Biochemist: The target is a sensory transduction regulator from Desulfatibacillum alkenivorans DSM 16219, or possibly one domain of it.

Its sequence is: MKTENLVLAVKLWLRQNGYRLAEDRVEEHDHLLRAHQEYGGKPFELKIIINSTATSLQMKYLGALDITPRTLEIINTINTYNGYDKVFFDEESRTLTGMTRFPSGSIFKNEIIDLVGKMLLIIKEIRSVA

The starting minibinder is: PLSPELRFLWRFILAARRARRTGDTAEARRVVAGFPASNFDNADDRESYARIRASLQGGADIDDVHENISRLFIPMLEREL

The predicted pose of the binder on its target:
């Protein structure tokens, strides 16, 4: 699949789903998109990097979270589930970050929706023990 | 000790991805069958989930079921943020 066509499809889907595109640029072989969305009134940032073979998603929860040893246990437990999905607390930006990577031929909308659902569940779990 | 909802969502997502690769929805159907609608406290969520569950058992496209289950969880979780 041509990267150009995938990028257009992703941008259309983002617009249709209420994302506000903030960055759209090409860097070497990668096309970078950065967009913002709110869930439950809370701010999220989605970064998408697309090339001919793979698509990477990174979602950051920009709201405040209390990070405790129990929080880190929850994150570790989630990371033991298989796949390329990772969740971590990014100390530099102080944000809960979820990441996934998949072949560019995969259904990208399901991957984005899954990452959103996972992030919201993780936030719920963290807040329940805070 | 993850919540039942988190374990279900993770198991279902993996099962749906496998069904896409293989064409075999048996695992996804088992995962959905093992998560009863009574696990949802909200009556509207229970009814929505029951409809999605029945659609999968009735042969609905696994990609549509996958999207619908994921989209069910998002508004539910938003109310708790």
């Amino acid at each position: 699949m041509k990267t150009e066509n995938l990028v257009l499809a992703v941008k259309l889907w983002l617009r249709q789903n209420g994302y506000r595109l903030a960055e759209d640029r090409v860097e070497e072989h990668d096309h970078l998109l950065r967009a913002h969305q709110e869930y439950g009134g809370k701010p999220f940032e989605l970064k998408i990097i697309i090339n001919s073979t793979a698509t990477s998603l990174q979602m950051k929860y920009l709201g405040a979270l209390d990070i405790t040893p129990r929080t880190l246990e929850i994150i570790n437990t989630i990371n033991t589930y298989n796949g390329y999905d990772k969740v971590f607390f990014d100390e530099e930006s102080r944000t809960l970050t979820g990441m996934t990577r998949f072949p560019s031929g995969s259904i990208f909308k399901n991957e984005i929706i899954d990452l959103v659902g996972k992030m919201l569940l993780i936030i719920k779990e963290i807040r329940s023990v805070a | 000790p993850l919540s039942p909802e988190l374990r279900f969502l993770w198991r279902f997502i993996l099962a749906a991805r496998r069904a896409r690769r293989t064409g075999d929805t048996a695992e996804a159907r088992r995962v959905v069958a093992g998560f009863p609608a009574s696990n949802f406290d909200n009556a509207d969520d229970r009814e929505s989930y029951a409809r999605i569950r029945a659609s999968l058992q009735g042969g609905a496209d696994i990609d549509d079921v996958h999207e619908n289950i994921s989209r069910l969880f998002i508004p539910m979780l938003e109310r708790e943020l």

Where does it sit?

Structural biologist: On a largely helical site, where target Ile113, Val116, Leu120 and Leu121 form a hydrophobic strip among charged residues, with Tyr39 and Tyr81 nearby. The binder mainly uses helices 1 and 4. All structures and binding effects here come from computation, not measurement. Each trial edits the best design so far, the parent sequence.

Biochemist: What happens with Leu9→Met, Ile74→Val and Glu80→Arg?

Structural biologist: Predicted binding is weaker. Met9 keeps leucine's contacts, but the smaller Val74 on helix 4 loses target Ile113 and Leu120. Arg80 replaces a salt bridge to target Lys124 with a like-charge pairing. Either could contribute.

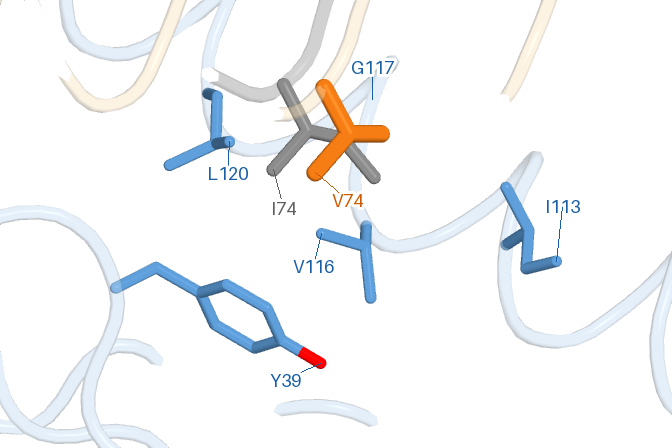
Ile74→Val, with the old side chain gray, the new one orange, and target residues including Tyr39 and Ile113 blue. Only one of the repeated predictions is pictured each time, with dashes for its possible hydrogen bonds; the discussion ignores those that don't recur across predictions.

Biochemist: And Ser3→Glu, Phe73→Val and Ile74→Ala?

Structural biologist: A large predicted loss, with no reliable placement of the binder. Ser3 hydrogen-bonds to target Glu125, which glutamate might repel, and alanine probably cannot fill Ile74's hydrophobic space.

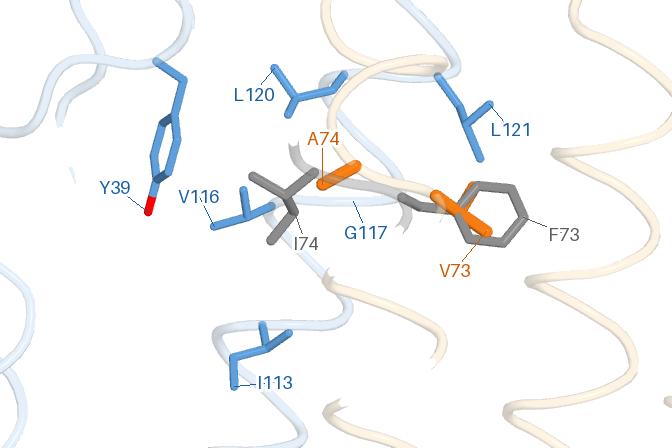
Ile74→Ala and Phe73→Val, overlaid on the parent's pose near target Tyr39, Val116 and Leu121.

Biochemist: What about Leu2→Phe with Ser70→Gly?

Structural biologist: Predicted binding is much stronger, and this becomes the parent sequence. Phe2, in the opening loop, meets target Thr77, Ile78 and Tyr81 just as leucine does. Gly70 gives up a hydrogen bond to target Asp114, while binder Asp63 and Glu67 gain contacts with target Asn110 and Lys109, respectively. Glycine may let helix 4 settle closer, though neither edit is isolated.

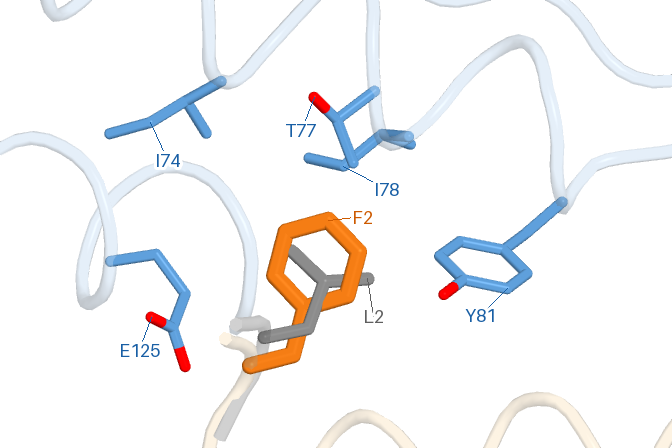
Leu2→Phe beside target Thr77, Ile78 and Tyr81.

Biochemist: How do Leu77→Met and Leu81→Val fare?

Structural biologist: They are far inferior by the score. Met77 retains target Leu120 and Leu121, but Val81, at the binder's tip, loses target Tyr39, Gly40 and Lys42, plus a backbone hydrogen bond to Arg127. Valine may be too short to anchor that end.

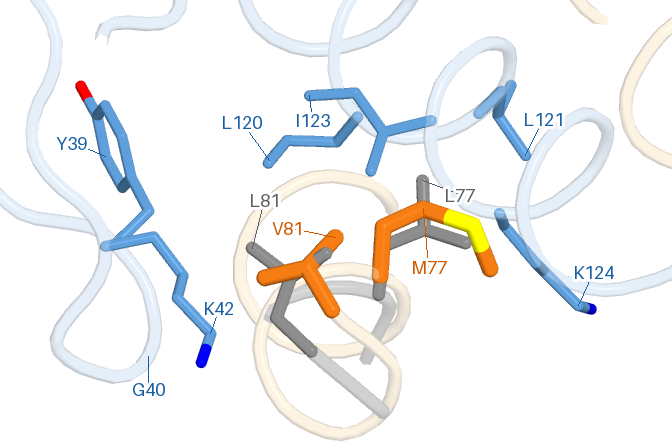
Leu81→Val and Leu77→Met near target Tyr39, Lys42 and Leu120.

Biochemist: And Trp10→Ser, His66→Ala and Ile74→Lys?

Structural biologist: Predicted binding is far weaker, and the pose is uncertain. In the parent sequence, Trp10 on helix 1 lies against target Ile78, Tyr81 and Lys118, and His66 hydrogen-bonds to target Asp114. Removing both rings while bringing charge to the hydrophobic strip plausibly undermines both helices' footing.

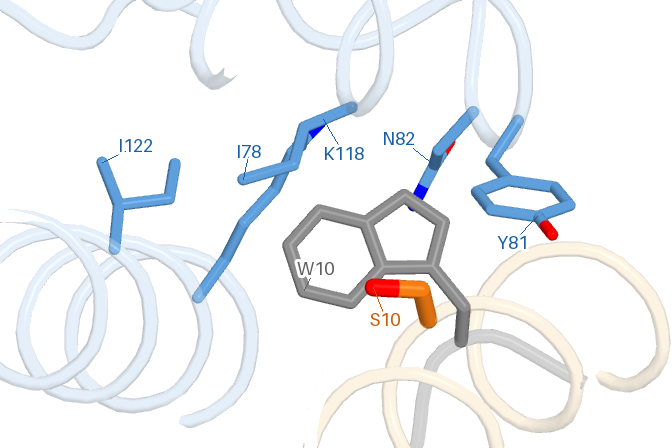
Trp10→Ser beside target Ile78, Tyr81 and Lys118.

Biochemist: What comes of Phe2→Gly, Leu14→Phe and Arg71→Lys?

Structural biologist: A predicted loss. Gly2 sheds the ring's packing, and neighbouring Ser3 loses its hydrogen bonds to target Glu125. Lys71 keeps target Ile113 but lacks arginine's hydrogen bond to Asn17. Phe14 reaches target Asn82, apparently without compensating.

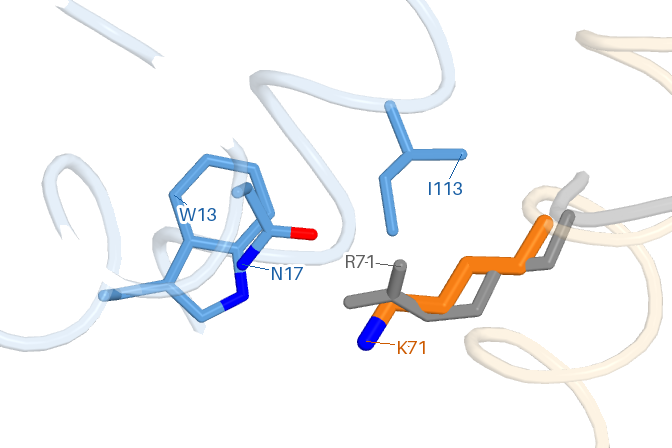
Arg71→Lys near target Trp13, Asn17 and Ile113.

Biochemist: How about His66→Tyr, Ile74→Tyr and Leu81→Asp?

Structural biologist: That trial is far inferior by the score and yields no trustworthy pose. The tyrosines may crowd helix 4, while aspartate puts charge where Leu81 rests against target Leu120 and Ile123.

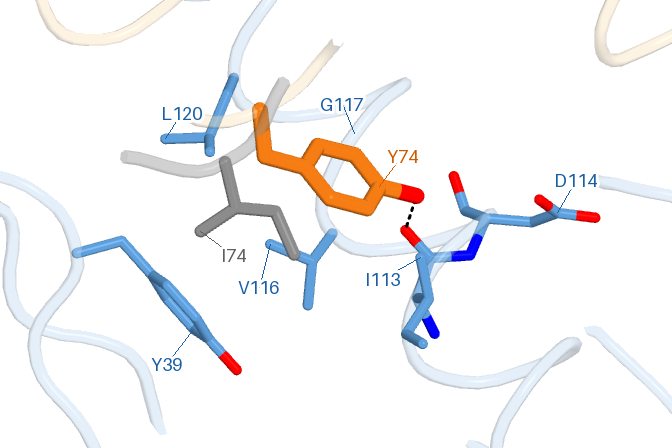
Ile74→Tyr among target Tyr39, Ile113 and Val116.

Biochemist: And Arg17→Lys, Arg20→Val and Glu67→Ile?

Structural biologist: The predicted loss is large. Arg17 on helix 1 bridges target Asp85 and Glu111, whereas lysine keeps only Glu111. Val20 loses target Ile107, and Ile67 forfeits the salt bridge to target Lys109. Reduced charge pairing is a likely cause.

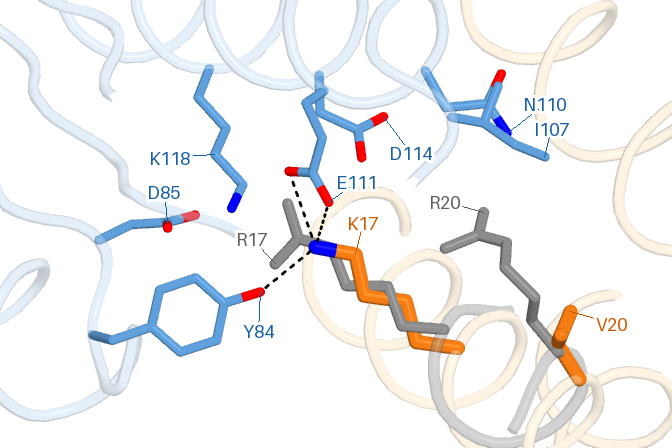
Arg17→Lys and Arg20→Val near target Asp85, Ile107 and Glu111.

Biochemist: What do Glu5→Asp and Glu78→Pro do?

Structural biologist: They weaken predicted binding. Asp5 gains packing against target Leu121, but Pro78 loses glutamate's contact with target Tyr39 and its hydrogen bond to the Gly40 backbone. Binder Leu77 also leaves target Leu120 and Leu121, suggesting that proline disturbs helix 4.

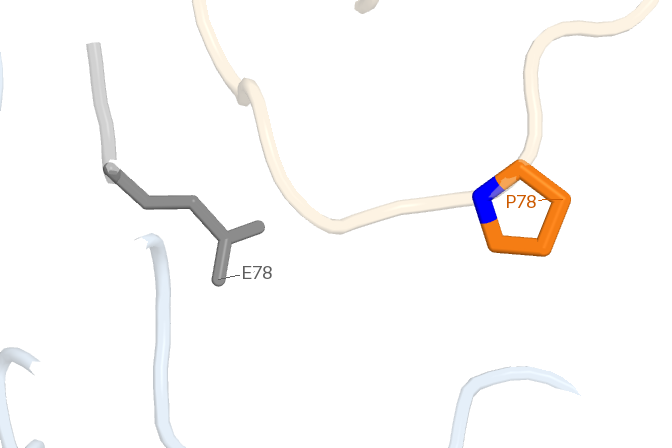
Glu78→Pro, with the old binder overlaid on the new pose.

Biochemist: And Phe2→Leu, Ser48→Thr and Phe73→Leu?

Structural biologist: A predicted gain, so all three enter the parent sequence. Leu2 moves from the patch around target Tyr81 to Leu121, Leu73 grazes target Gly117, and Thr48 makes no lasting contact. Binder Arg20 gains a salt bridge to target Glu111, while binder Ser3 loses its hydrogen bonds. The binder may reseat, but the contacts single out no edit.

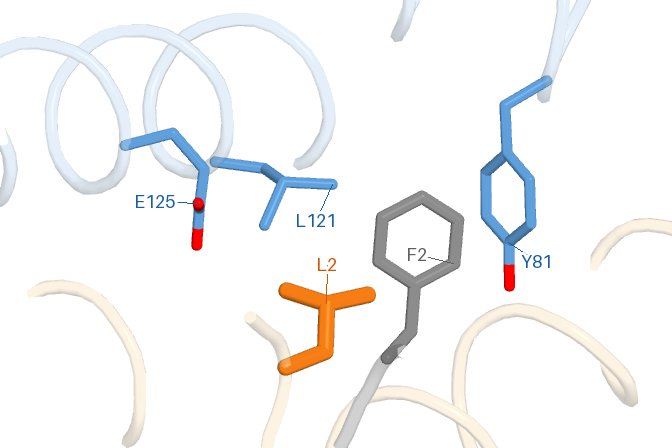
Phe2→Leu near target Tyr81 and Leu121, with the old binder overlaid on the new pose.

Biochemist: What about Pro1→Ser, Asp63→Ala and His66→Gln?

Structural biologist: Predicted binding is essentially unchanged, and the parent sequence stays. Gln66 preserves histidine's hydrogen bond to target Asp114. Ala63 loses target Ile107 but still bonds to Asn110, using its backbone. Ser1, like proline, only brushes the target.

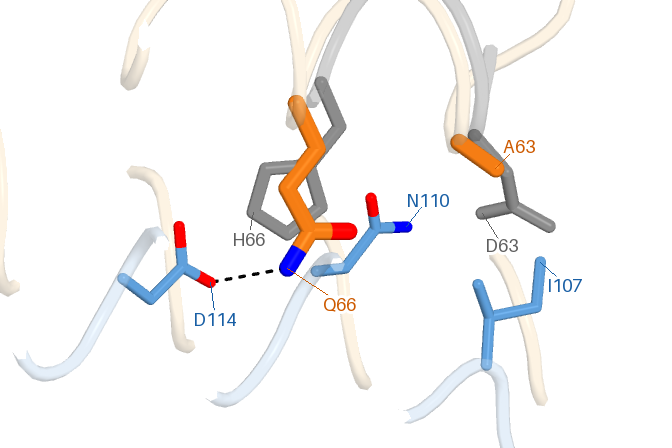
His66→Gln and Asp63→Ala beside target Ile107, Asn110 and Asp114.

Biochemist: And Leu2→Phe, Asp63→Glu and Ile74→Tyr?

Structural biologist: By the score, far inferior. Phe2 regains its earlier patch and Glu63 adds a hydrogen bond to target Asn110. Tyr74 bonds to the backbone of target Ile113 and reaches Leu120, but loses Tyr39. Its ring may fit poorly despite the new contacts.

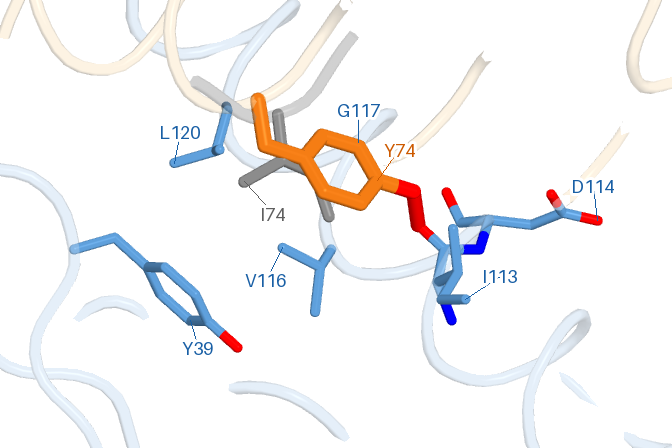
Ile74→Tyr near target Tyr39, Ile113 and Leu120.

Biochemist: How do Trp10→Ile, Ile13→Arg and His66→Phe compare?

Structural biologist: Predicted binding weakens. Arg13 forms salt bridges with target Asp85, Glu111 and Asp114, but sits near positive Lys118, and binder Arg17 loses its own bridge to Asp114. Ile10 lacks tryptophan's reach to target Gly117 and Lys118, and Phe66 cannot make histidine's hydrogen bond. Those costs seem to outweigh the new pairings.

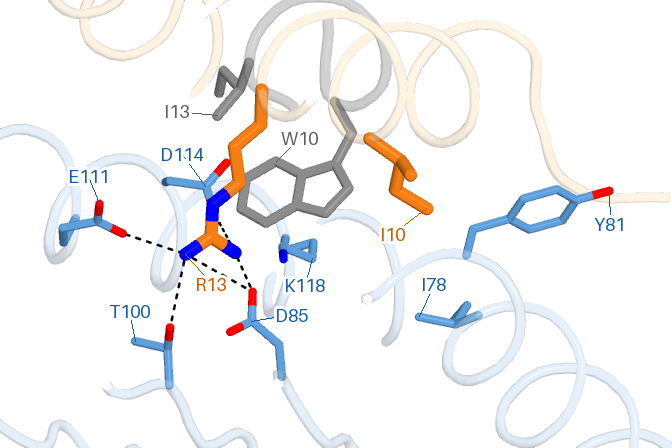
Trp10→Ile and Ile13→Arg near target Tyr81, Asp114 and Lys118, with the old binder overlaid on the new pose.

Biochemist: And Glu67→Phe, Leu77→Ile and Glu78→Arg?

Structural biologist: They bring a large predicted loss. Phe67 gains packing around target Trp13, but Ile77 loses target Gly117, and Arg78 loses target Tyr39 and the hydrogen bond to Gly40. The end of helix 4 probably sits less well.

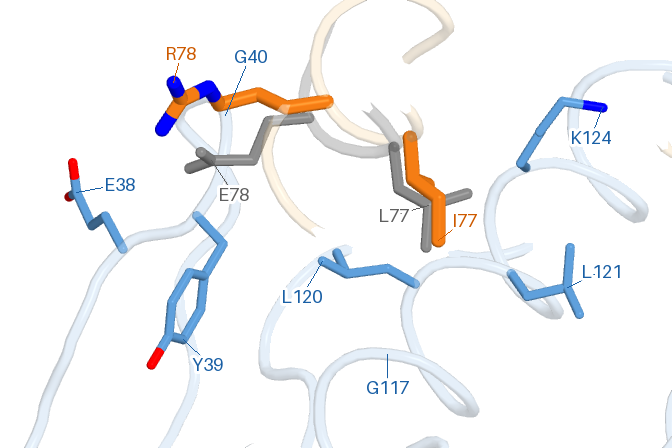
Leu77→Ile and Glu78→Arg near target Tyr39, Gly40 and Leu120.

Biochemist: What of Glu67→Lys, Glu78→Phe and Glu80→Arg?

Structural biologist: Predicted binding is much weaker, with no dependable pose. Positive charges replace acids near target Lys109 and Lys124, presumably causing repulsion, and phenylalanine cannot supply Glu78's hydrogen bond to target Gly40.

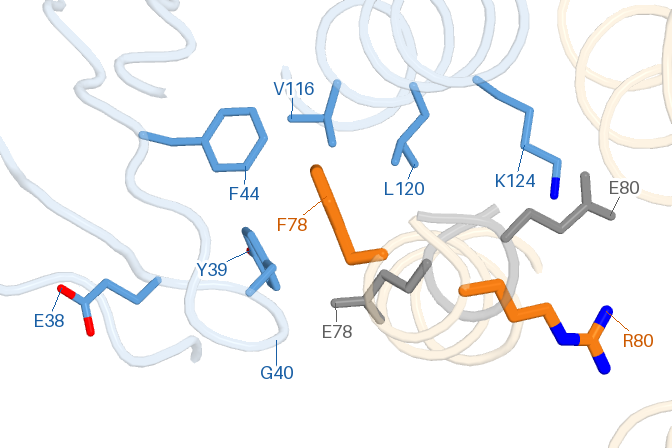
Glu78→Phe and Glu80→Arg near target Tyr39, Gly40 and Lys124.

Biochemist: And Asp63→Ala with Met76→Ile?

Structural biologist: About level by the score, so neither is kept. Ala63 only skims target Ile107 and Asn110, suggesting that aspartate's closer contacts matter little. Binder position 76 stays off the interface with either residue.

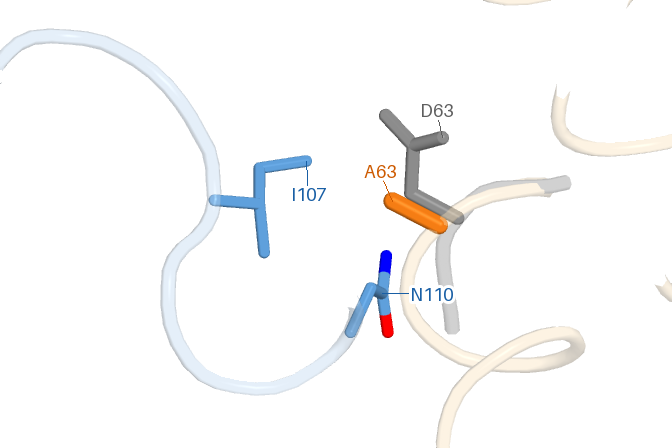
Asp63→Ala beside target Ile107 and Asn110.

Biochemist: What follows from Glu67→Gly, Leu77→Gln and Glu78→Arg?

Structural biologist: A large predicted loss, and the binder cannot be placed with confidence. Glutamine is polar where Leu77 covers target Leu120 and Leu121, Arg78 replaces the acid that bonds to target Gly40, and Gly67 might loosen the helix.

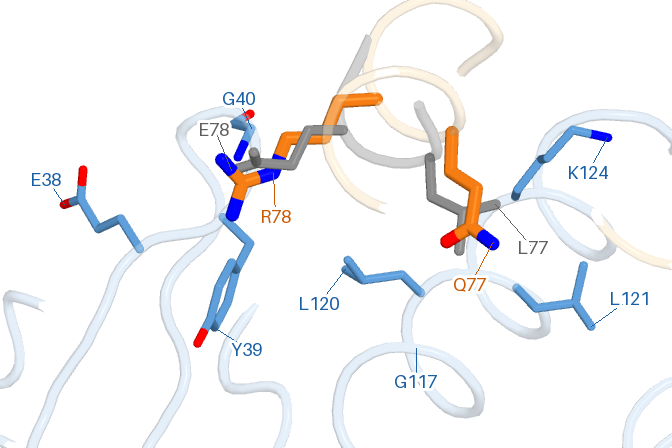
Glu78→Arg and Leu77→Gln, overlaid on the parent's pose near target Gly40, Leu120 and Leu121.

Biochemist: And Leu6→Gln with Ile74→Phe?

Structural biologist: The pair is far inferior by the score. Gln6 keeps leucine's contact with target Lys124. Phe74 leaves target Tyr39 for Gly117 and Leu120, while binder Leu77 loses Gly117. As with tyrosine, the ring seems the wrong shape.

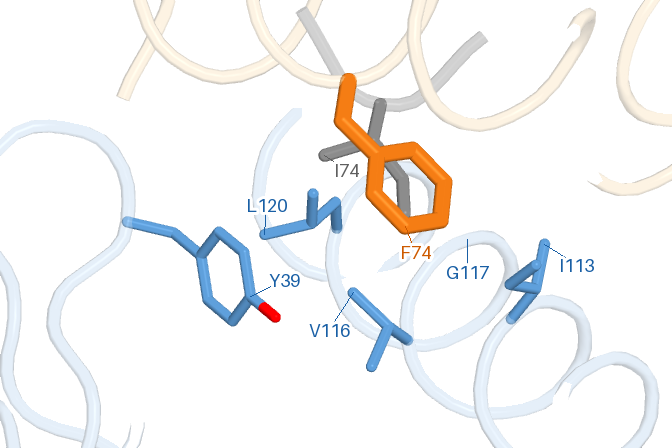
Ile74→Phe among target Tyr39, Gly117 and Leu120.

Biochemist: What about Arg21→Glu, Asp61→Pro and Arg71→Tyr?

Structural biologist: Predicted binding is stronger, and all three are kept. Glu21 on helix 1 meets target Tyr84, where arginine has no steady contact. Tyr71 stays against target Ile113 and hydrogen-bonds to Trp13 instead of Asn17, a setting that may suit a ring with a polar tip. Pro61 stays off the interface but might stiffen its loop. Their contributions cannot be separated.

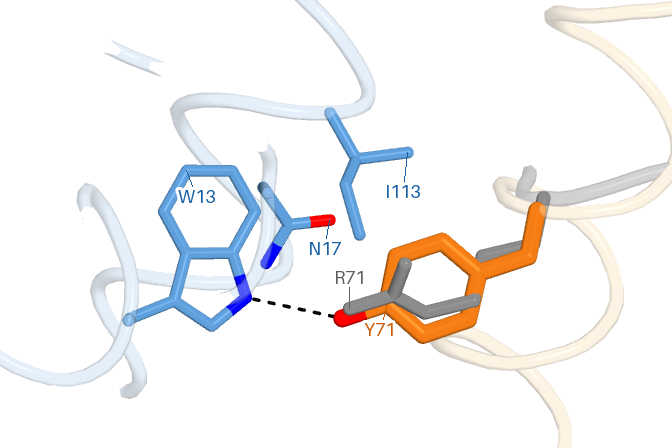
Arg71→Tyr beside target Trp13, Asn17 and Ile113.

Biochemist: Which design is best overall?

Structural biologist: That one, far superior to the start by the score, with a confidently predicted interface. It carries Arg21→Glu, Ser48→Thr, Asp61→Pro, Ser70→Gly, Arg71→Tyr and Phe73→Leu.

Its sequence is: PLSPELRFLWRFILAARRARETGDTAEARRVVAGFPASNFDNADDRETYARIRASLQGGAPIDDVHENIGYLLIPMLEREL

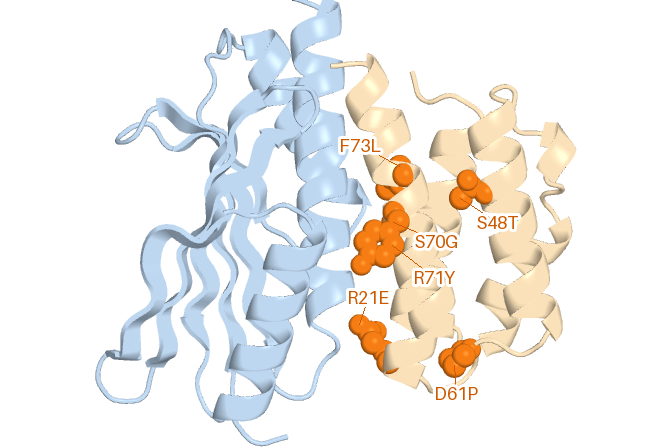
The final complex, with the target pale blue, the binder pale orange and side chains that differ from the start as orange spheres.

Biochemist: So what does this target want from a binder?

Structural biologist: The edits come in groups, so individual preferences are inferences. The predictions favor aliphatic side chains along the hydrophobic strip: binder Ile74, spanning target Tyr39 and Ile113, followed by binder Leu77 and Leu81. They also favor the binder's large Trp10 ring and, in their respective combinations, tiny Gly70 and aromatic Tyr71.

Around that core, they favor matched polar partners: binder Arg17 and Arg20 facing target acids, Glu80 paired with target Lys124, Glu78 bonding to the backbone of target Gly40, and histidine or glutamine at binder position 66 for target Asp114. Binder position 63 appears to tolerate alanine. The predictions argue against small, aromatic or charged residues at binder position 74, shortening Leu81, shrinking Trp10, replacing Glu78, and putting positive charge beside the target's lysines.